User: I'm studying a nanobody (VHH) modelled against the Prophage regulatory protein from unclassified Nitrosomonas; the target sequence may be just one domain of it. Both chains are numbered sequentially from their first residue.
Target sequence: MSLSTAVTPQHHQHTQPSERLLTIAEVAASVGFKSSSIYLKIQQGTFPKPLKIGTASRWRESEVQAWIKKQIQGGA
Starting nanobody, our first reference: QVQLVESGGGLVQAGDSLRLSCAASGRTVIFYTMGWFRQAPGKERERVASINDIEGSTDYADSVKGRFTISRDNAKRTLYLQMNTLKPEDTAVYYCAAKVFMGKEYWGQGTQVTVSS

The two are predicted to dock like this:
Amino acid sequence: MSLSTAVTPQHHQHTQPSERLLTIAEVAASVGFKSSSIYLKIQQGTFPKPLKIGTASRWRESEVQAWIKKQIQGGA
Amino acid sequence: QVQLVESGGGLVQAGDSLRLSCAASGRTVIFYTMGWFRQAPGKERERVASINDIEGSTDYADSVKGRFTISRDNAKRTLYLQMNTLKPEDTAVYYCAAKVFMGKEYWGQGTQVTVSS
């Protein structure tokens, strides 16, 4: 199985200090969108896909921060 | 769901130092910007210092530059304000505030700082 597929954009490894995993509720609260909007953005390829840990979906805090930074830089 | 709680205020003499802390509790969220504000009796609330970890910037009001330092402890989810060389005109209620990207602003209830001459 290739790790370069559906889960996330290319990640550097889990060596970052203070990395937290966020639930969908925490992601939605952090970016100011409803959960349904987050999933739509994922479907459209405009938001990071979650990590799958068993049946749970989680997002790395650093990936969500990077997404926010891109929105600011893209003049949004 | 998210609460900000300030601590470290008190009564001090002019020239003293004081360190304010602001702890975030409740739901984990990513704050886009955090800052300290103050309001003296009969005055408008003013920004003292702010920090934006995503853009990597800090900003200070002219009246506190060189005396106050804002910092963050990521591991403890705590914002600090180190206040050196305090003056009576620094007397105010100090508020912690934090803002998420496209969403809510959160405010603490404030901590009193009184600087006697």
């Amino acid at each position: 199985m290739s790790l370069s597929t559906a889960v996330t954009p290319q990640h550097h490894q889990h060596t970052q200090p203070s990395e937290r995993l966020l639930t969908i509720a925490e992601v939605a609260a952090s970016v100011g969108f409803k959960s349904s909007s987050i999933y739509l953005k994922i479907q459209q390829g405009t938001f990071p896909k979650p990590l799958k840990i068993g049946t749970a979906s989680r997002w790395r805090e650093s990936e969500v921060q990077a997404w926010i930074k891109k929105q600011i830089q893209g003049g949004a | 769901q998210v609460q900000l709680v300030e601590s470290g205020g008190g009564l001090v003499q002019a020239g003293d130092s004081l360190r304010l802390s602001c702890a975030a509790s409740g739901r984990t969220v990513i704050f886009y910007t955090m800052g300290w504000f103050r309001q003296a009796p009969g005055k408008e609330r003013e920004r003292v210092a702010s920090i934006n970890d995503i853009e990597g910037s800090t900003d200070y009001a002219d009246s506190v530059k060189g005396r106050f330092t804002i910092s963050r402890d990521n591991a403890k989810r705590t914002l600090y304000l180190q206040m050196n060389t305090l003056k009576p005109e620094d007397t105010a209620v100090y508020y912690c505030a934090a803002k998420v990207f496209m969403g809510k602003e959160y405010w603490g209830q404030g901590t009193q700082v009184t600087v006697s001459s």
Where does the nanobody sit?

Model: On a mostly helical surface. The target contributes helix residues from Ala25 to Val31 and from Glu61 to Ile72, plus loop residues Arg20, Leu22, Gly32 and Phe33. The binder's CDR1 places Arg27 by target Glu26, Val29 by Ala29, Ile30 among Leu22, Ser30, Glu61, Val64 and Gln65, and Tyr32 by Ile72. In CDR2, Ile54 meets Ile68 and Lys69. In CDR3, Val100, Phe101 and Met102 cover the stretch around Ser30 to Phe33, with Phe101 also reaching Trp67, Ile68, Gln71 and Ile72. Framework Arg77 lies close to target Arg20, a like charge. All of this is computed: structures and binding labels alike express predicted interface quality, and no experiment stands behind them.

User: Explain what valine 100 to glutamine, combined with phenylalanine 101 to serine, does to binding.

Model: The pair is predicted to impair binding severely, so the reference stays as it is. In the reference, the binder's Val100 touches target Ser30, while Phe101 lies against Val31, Trp67, Ile68, Gln71 and Ile72. The variant has no reliable modelled placement, so its new contacts can't be read. Losing the large aromatic at 101 probably hurts, but the pair doesn't separate the two mutations.

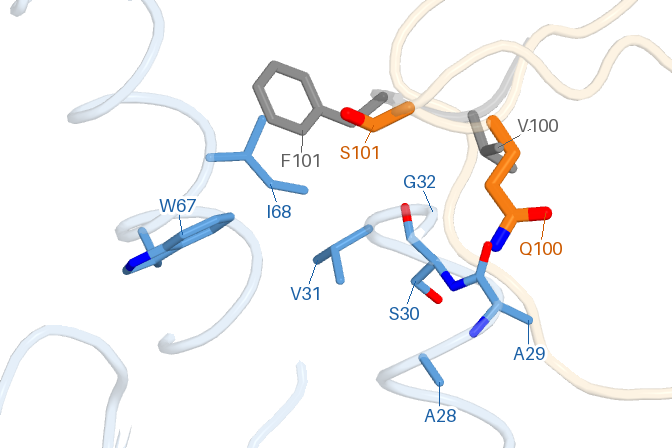
Valine 100 to glutamine and phenylalanine 101 to serine, laid onto the earlier pose: old side chains gray, new ones orange, target residues including Ser30, Val31, Trp67 and Ile68 blue. Here and below, any dashes link polar atoms that lie close in one sampled model; some don't hold up in repeat predictions, and the text doesn't count them.

User: Categorise arginine 27 to tyrosine with valine 100 to glycine: affinity-enhancing, affinity-reducing, or affinity-neutral?

Model: Affinity-reducing, by a large predicted margin; the reference is unchanged. The binder's Arg27, in CDR1, sits against target Glu26, and Val100 again meets Ser30. The model doesn't settle on a trustworthy pose for the variant. Tyrosine removes a positive charge beside an acidic residue, which may contribute, but glycine also strips away the side chain at 100, so neither mutation can be blamed alone.

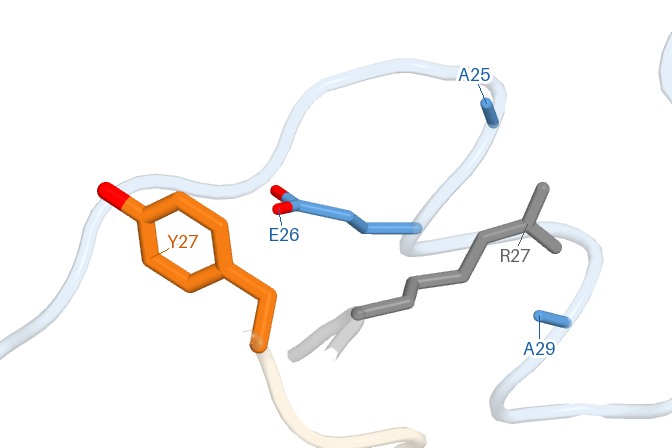
Arginine 27 to tyrosine, laid onto the earlier pose, with target residues Ala25, Glu26 and Ala29.

User: Is the tyrosine 32 to proline variant a stronger binder?

Model: No, it's predicted to be a much weaker binder, and the reference stands. Tyr32 is a CDR1 residue resting on target Ile72. With proline there, no dependable contacts can be assigned. The likely loss is the aromatic ring that covers an apolar side chain.

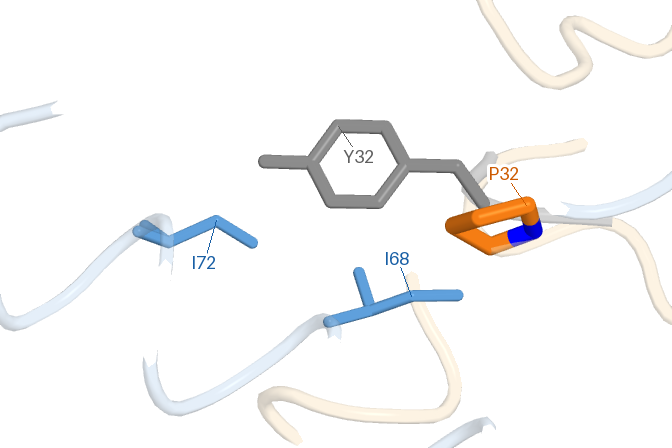
Tyrosine 32 to proline, laid onto the earlier pose, with target residues Ile68 and Ile72.

User: I only have budget for variants that improve binding. Does isoleucine 30 to leucine qualify?

Model: It doesn't; predicted binding goes down, though not as drastically as in the previous variants. The reference keeps Ile30, a central CDR1 residue that touches target Leu22, Ser30, Glu61, Val64 and Gln65, while its backbone hydrogen-bonds to Ser30. The leucine's own contacts are too uncertain to list. Since the two side chains match in size and polarity, the difference in branching may be what matters.

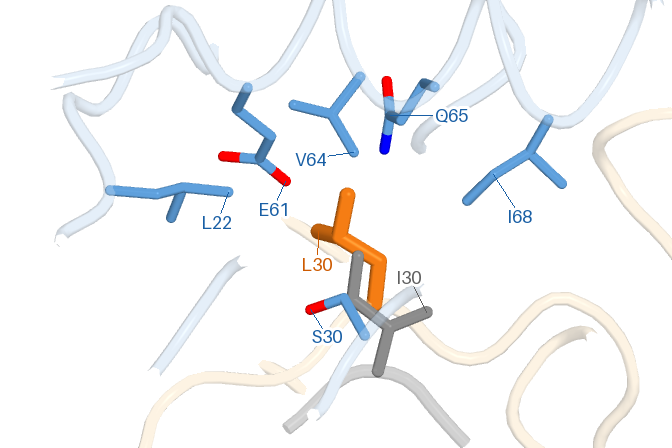
Isoleucine 30 to leucine, with target residues Leu22, Ser30, Glu61, Val64, Gln65 and Ile68.

User: Explain what phenylalanine 101 to tryptophan does to binding.

Model: It's predicted to impair binding, by a moderate step, so Phe101 stays in the reference. Trp101 keeps the CDR3 contacts with target Trp67, Ile68, Gln71 and Ile72, but trades Val31 for Phe33. The binder's Ile54 even gains a contact with Ile72. Tryptophan's extra bulk may fit less well here, though the contacts alone don't settle it.

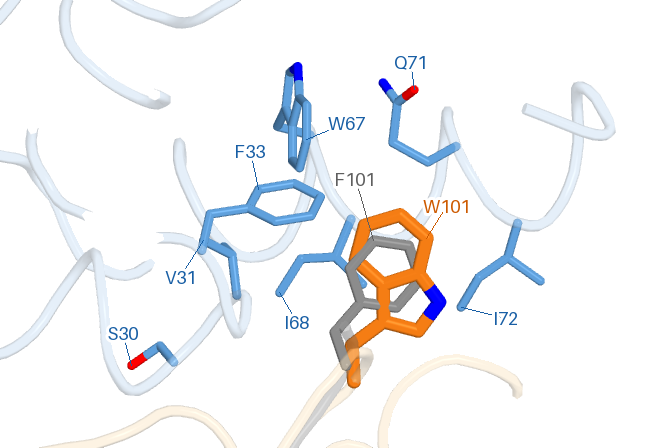
Phenylalanine 101 to tryptophan, with target residues including Val31, Phe33, Trp67, Ile68 and Ile72.

User: Categorise tyrosine 32 to arginine: affinity-enhancing, affinity-reducing, or affinity-neutral?

Model: Affinity-reducing, and strongly so in the prediction; the reference is kept. The original Tyr32 leans on target Ile72, and the arginine has no pose firm enough to interpret. A charged side chain is probably a poor replacement for an aromatic one beside isoleucine.

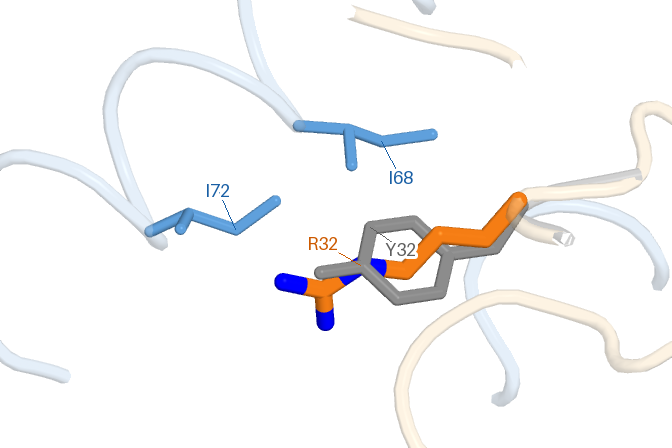
Tyrosine 32 to arginine, laid onto the earlier pose, with target residues Ile68 and Ile72.

User: Is the valine 100 to threonine variant a stronger binder?

Model: No, the prediction makes it a far weaker binder, and the reference retains Val100. That CDR3 side chain has only one listed contact, with target Ser30, and the threonine's contacts can't be modelled with confidence. Threonine is close to valine in size but more polar. Such a small contact doesn't really explain so large a drop.

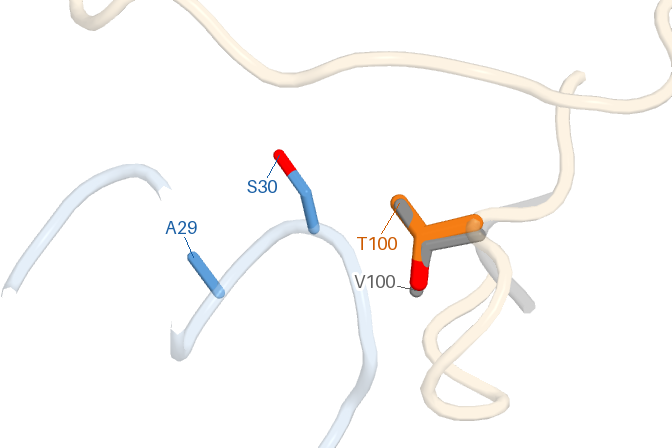
Valine 100 to threonine, laid onto the earlier pose, with target residues Ala29 and Ser30.

User: Does isoleucine 54 to phenylalanine qualify for my improvements-only budget?

Model: It qualifies; binding is predicted to go up, and the reference now carries Phe54. In CDR2, Ile54 touches target Ile68 and Lys69. Phe54 keeps Ile68 and exchanges Lys69 for Gln65. The larger aromatic surface probably suits this apolar patch on the helix.

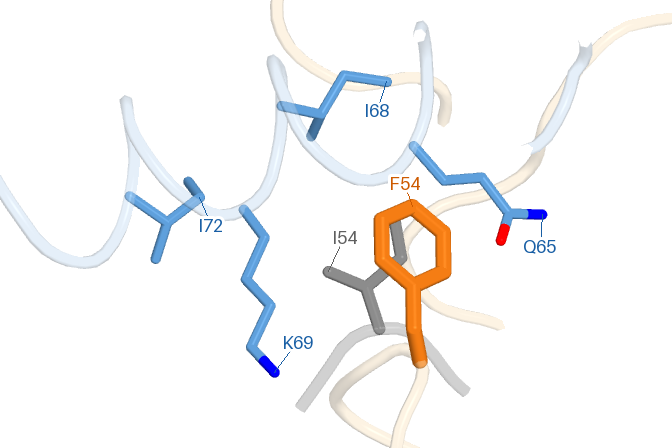
Isoleucine 54 to phenylalanine, with target residues Gln65, Ile68, Lys69 and Ile72.

User: Explain what arginine 27 to methionine, together with phenylalanine 101 to tyrosine, does to binding.

Model: The pair is predicted to enhance binding, and both mutations join the reference. Met27 keeps the contact with target Glu26 and adds Ala25. Tyr101 holds all five of Phe101's side-chain neighbours, although a backbone hydrogen bond to Ser30 disappears. Elsewhere in CDR1, the binder's Thr28 gains contact with Arg20 and a backbone hydrogen bond to Glu26, and Ile30 reaches Ile68. Methionine's apolar side chain may suit Ala25, but the gain can't be divided between the two mutations.

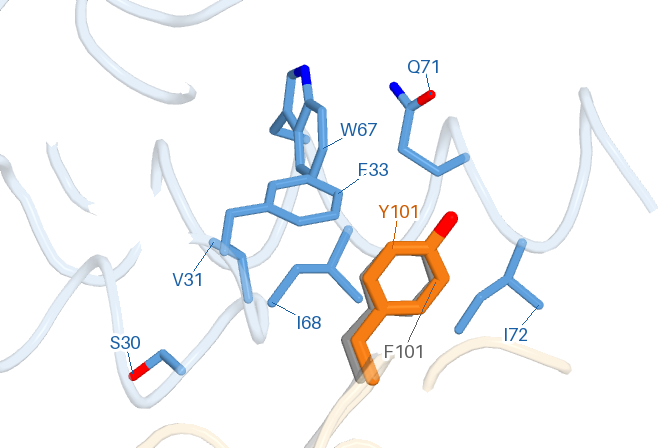
Phenylalanine 101 to tyrosine, with target residues including Ser30, Val31, Trp67, Ile68 and Ile72.

User: Categorise threonine 28 to isoleucine: affinity-enhancing, affinity-reducing, or affinity-neutral?

Model: Affinity-enhancing, as predicted, and Ile28 enters the reference. The contact list is the same before and after: target Arg20 and Leu22, plus the backbone hydrogen bond to Glu26. The contacts therefore don't explain the gain directly; a plausible reason is that isoleucine offers Leu22 a more apolar surface than threonine does.

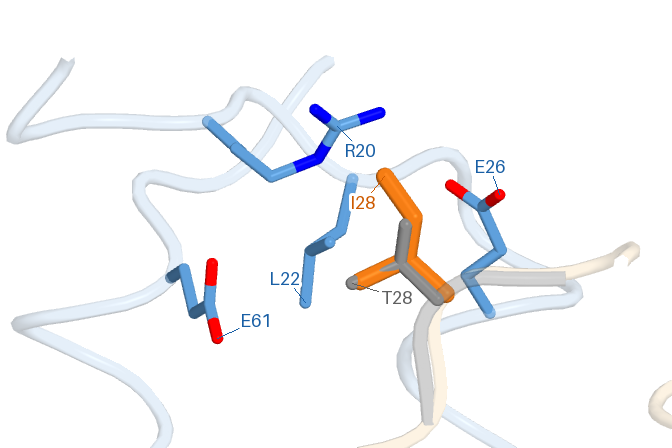
Threonine 28 to isoleucine, with target residues Arg20, Leu22, Glu26 and Glu61.

User: Is the variant with isoleucine 30 to threonine and tyrosine 101 to glutamine a stronger binder?

Model: No, it's predicted to be far weaker, so the reference keeps both residues. Ile30 touches target Ser30, Glu61, Val64, Gln65 and Ile68, and Tyr101 covers Trp67, Ile68, Gln71 and Ile72. The variant yields no pose worth reading. Both replacements are more polar or lack an aromatic ring, which likely suits these apolar neighbours badly, but their effects aren't separated.

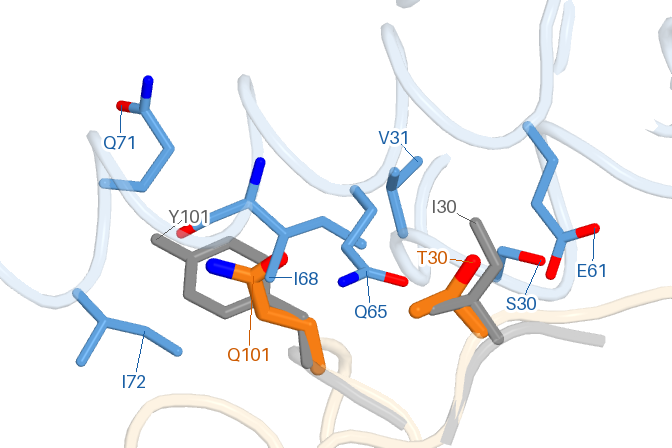
Isoleucine 30 to threonine and tyrosine 101 to glutamine, laid onto the earlier pose, with target residues including Ser30, Glu61, Gln65, Ile68 and Ile72.

User: Does methionine 102 to tyrosine earn a place in that same budget?

Model: It does; predicted binding goes up, and Tyr102 becomes part of the reference. Met102, in CDR3, touches only target Phe33. Tyr102 instead meets Ala29, Val31 and Gly32, and its side chain hydrogen-bonds to the backbone of Ala29. Neighbouring Tyr101 gains a side-chain hydrogen bond to the backbone of Val31, while losing Trp67, and Val100 loses Ser30. Tyrosine's ability to combine aromatic contact with a hydrogen bond probably outweighs those losses.

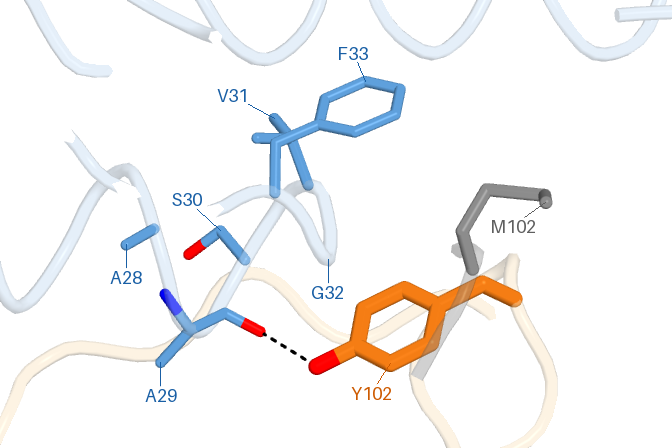
Methionine 102 to tyrosine, with target residues Ala28, Ala29, Ser30, Val31, Gly32 and Phe33.

User: Explain what phenylalanine 54 to asparagine does to binding.

Model: It's predicted to impair binding badly, and the reference keeps Phe54. The phenylalanine touches target Gln65, Ile68 and Lys69; Asn54 holds no stable contact. The binder's Asp53 does gain a hydrogen bond to Gln65, but the side-chain hydrogen bonds from Tyr101 to Val31 and from Tyr102 to Ala29 both vanish. A small polar side chain likely can't replace the aromatic surface.

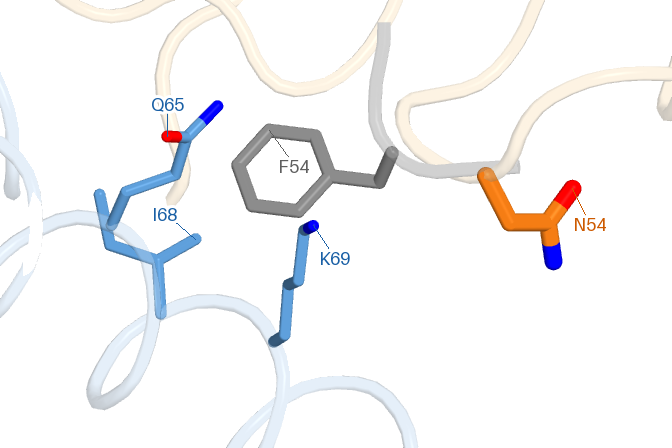
Phenylalanine 54 to asparagine, with target residues Gln65, Ile68 and Lys69.

User: Categorise isoleucine 28 to threonine, made on the current reference: affinity-enhancing, affinity-reducing, or affinity-neutral?

Model: Affinity-reducing, with a large predicted loss; Ile28 remains. Thr28 keeps target Leu22 and the backbone hydrogen bond to Glu26, but loses side-chain contact with Arg20 and Glu26. Farther off, the binder's Asn74 loses its backbone hydrogen bond to Arg20, and Tyr101 loses its hydrogen bond to Val31. The less apolar side chain probably holds this edge less well.

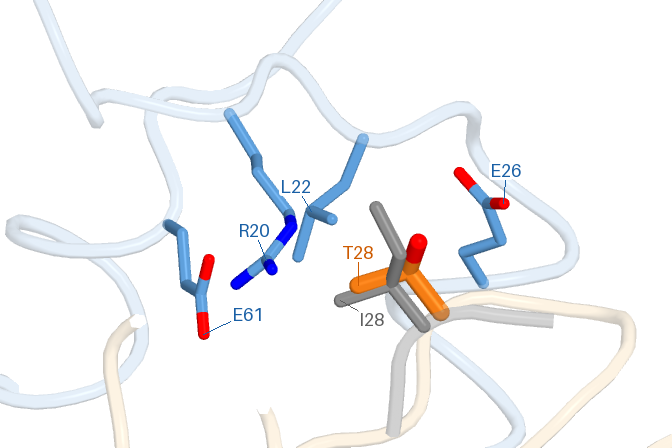
Isoleucine 28 to threonine, with target residues Arg20, Leu22, Glu26 and Glu61.

User: Is the variant pairing isoleucine 28 to threonine with aspartate 53 to leucine a stronger binder?

Model: No, it's again predicted to be a much weaker binder, and the reference is untouched. Here Thr28 hydrogen-bonds to target Arg20, and the binder's Arg77 forms a salt bridge with Glu61. Even so, the Asn74 bond to Arg20 and the Tyr101 bond to Val31 are gone. Residue 53, in CDR2, has no steady target contact as either aspartate or leucine. The threonine alone already predicts a large loss, so leucine's own effect stays unknown.

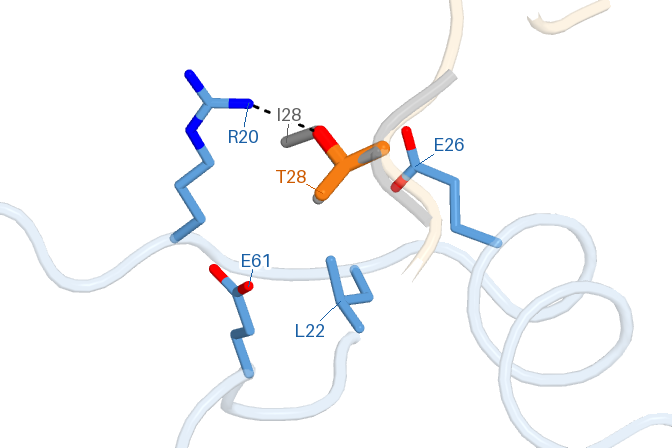
Isoleucine 28 to threonine, from the variant that also has aspartate 53 to leucine, with target residues Arg20, Leu22, Glu26 and Glu61.

User: With money only for improvements, should I include phenylalanine 54 to isoleucine?

Model: No; predicted binding falls sharply, so Phe54 stays. Ile54 touches target Lys69 and Ile72 but gives up Gln65 and Ile68. The side-chain hydrogen bonds of Tyr101 to Val31 and Tyr102 to Ala29 are lost too. Isoleucine is apolar but smaller and not aromatic, which may leave this patch less well covered.

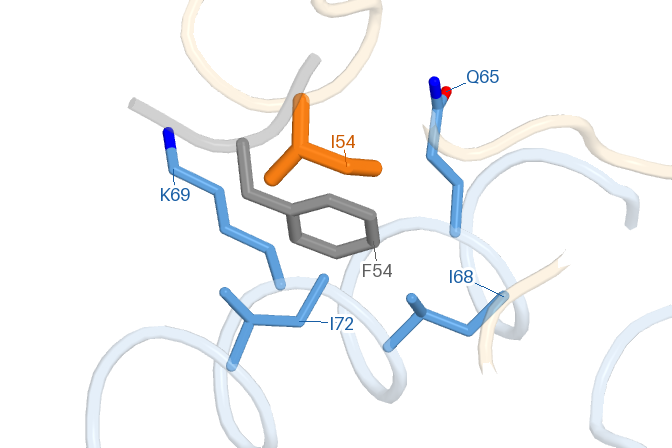
Phenylalanine 54 to isoleucine, with target residues Gln65, Ile68, Lys69 and Ile72.

User: Explain what valine 100 to proline does to binding.

Model: It's predicted to impair binding heavily, and Val100 stays in the reference. The valine makes only slight contact with target Ala29 and Ser30, and the proline variant has no pose to trust. Proline is apolar too, so polarity can't be the whole story at this position, and the contacts leave the size of the loss unexplained.

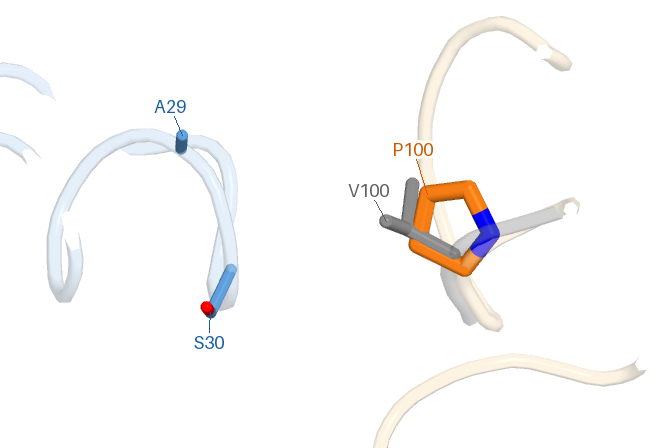
Valine 100 to proline, laid onto the earlier pose, with target residues Ala29 and Ser30.

User: Categorise tyrosine 101 to aspartate: affinity-enhancing, affinity-reducing, or affinity-neutral?

Model: Affinity-reducing, by a wide predicted margin, so the reference keeps Tyr101. That side chain touches target Val31, Ile68 and Ile72 and hydrogen-bonds to the backbone of Val31. The aspartate can't be placed with confidence. A small, negatively charged side chain is probably a poor match for those apolar residues.

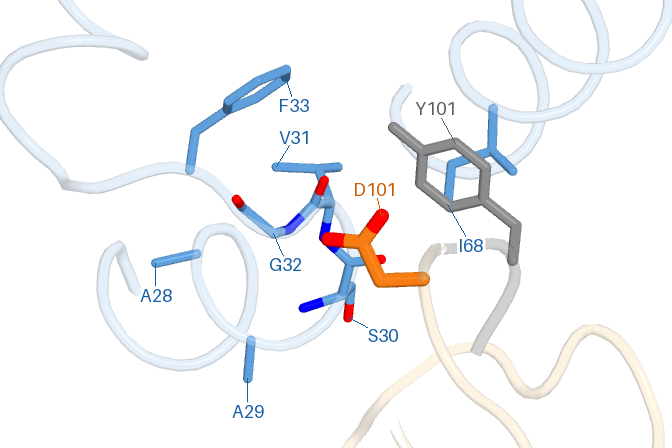
Tyrosine 101 to aspartate, laid onto the earlier pose, with target residues including Ala29, Val31, Phe33 and Ile68.

User: So which design finishes on top?

Model: The reference as it now stands, carrying Met27, Ile28, Phe54, Tyr101 and Tyr102. It's predicted to bind far better than the starting nanobody, through a confidently modelled interface.
Final sequence: QVQLVESGGGLVQAGDSLRLSCAASGMIVIFYTMGWFRQAPGKERERVASINDFEGSTDYADSVKGRFTISRDNAKRTLYLQMNTLKPEDTAVYYCAAKVYYGKEYWGQGTQVTVSS

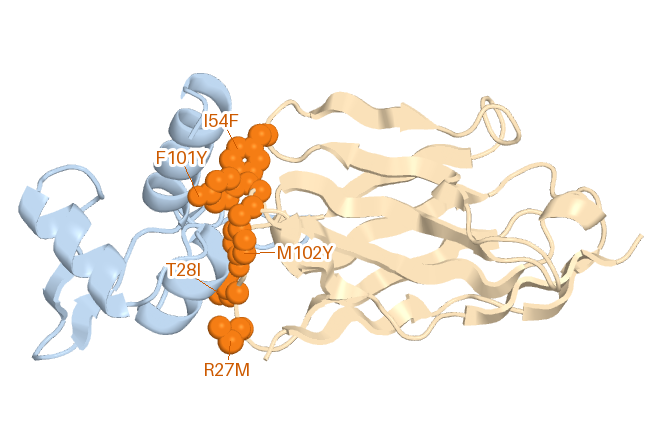
The whole final complex, with the target pale blue, the binder pale orange, and the side chains that differ from the start shown as orange spheres.

User: What does this target want from a binder?

Model: The predictions favor an apolar, partly aromatic surface across the two helices, with a few hydrogen bonds at its edge. At binder position 54, they favor phenylalanine against target Gln65, Ile68 and Lys69, over isoleucine or asparagine. At 101, they favor an aromatic of moderate size: tryptophan does worse than phenylalanine, and aspartate fails badly in place of tyrosine. Tyrosine's edge over phenylalanine is less certain, because it arrived with Met27. At 102, tyrosine is preferred to methionine, touching Ala29, Val31 and Gly32.

In CDR1, isoleucine is favored at 28, near Arg20 and Leu22, and at 30, where even leucine costs binding. Tyrosine should stay at 32, beside Ile72, since proline and arginine both fare far worse. Methionine at 27 is a reasonable choice, though untested by itself. Valine at 100 is best left alone: threonine and proline each predict a large loss, for reasons the contacts don't reveal.

What to avoid, then, is placing polar or charged side chains where the binder covers Val31, Ile68 and Ile72. Binder Arg77 also still sits near target Arg20, a like-charge pairing that none of these variants changes directly.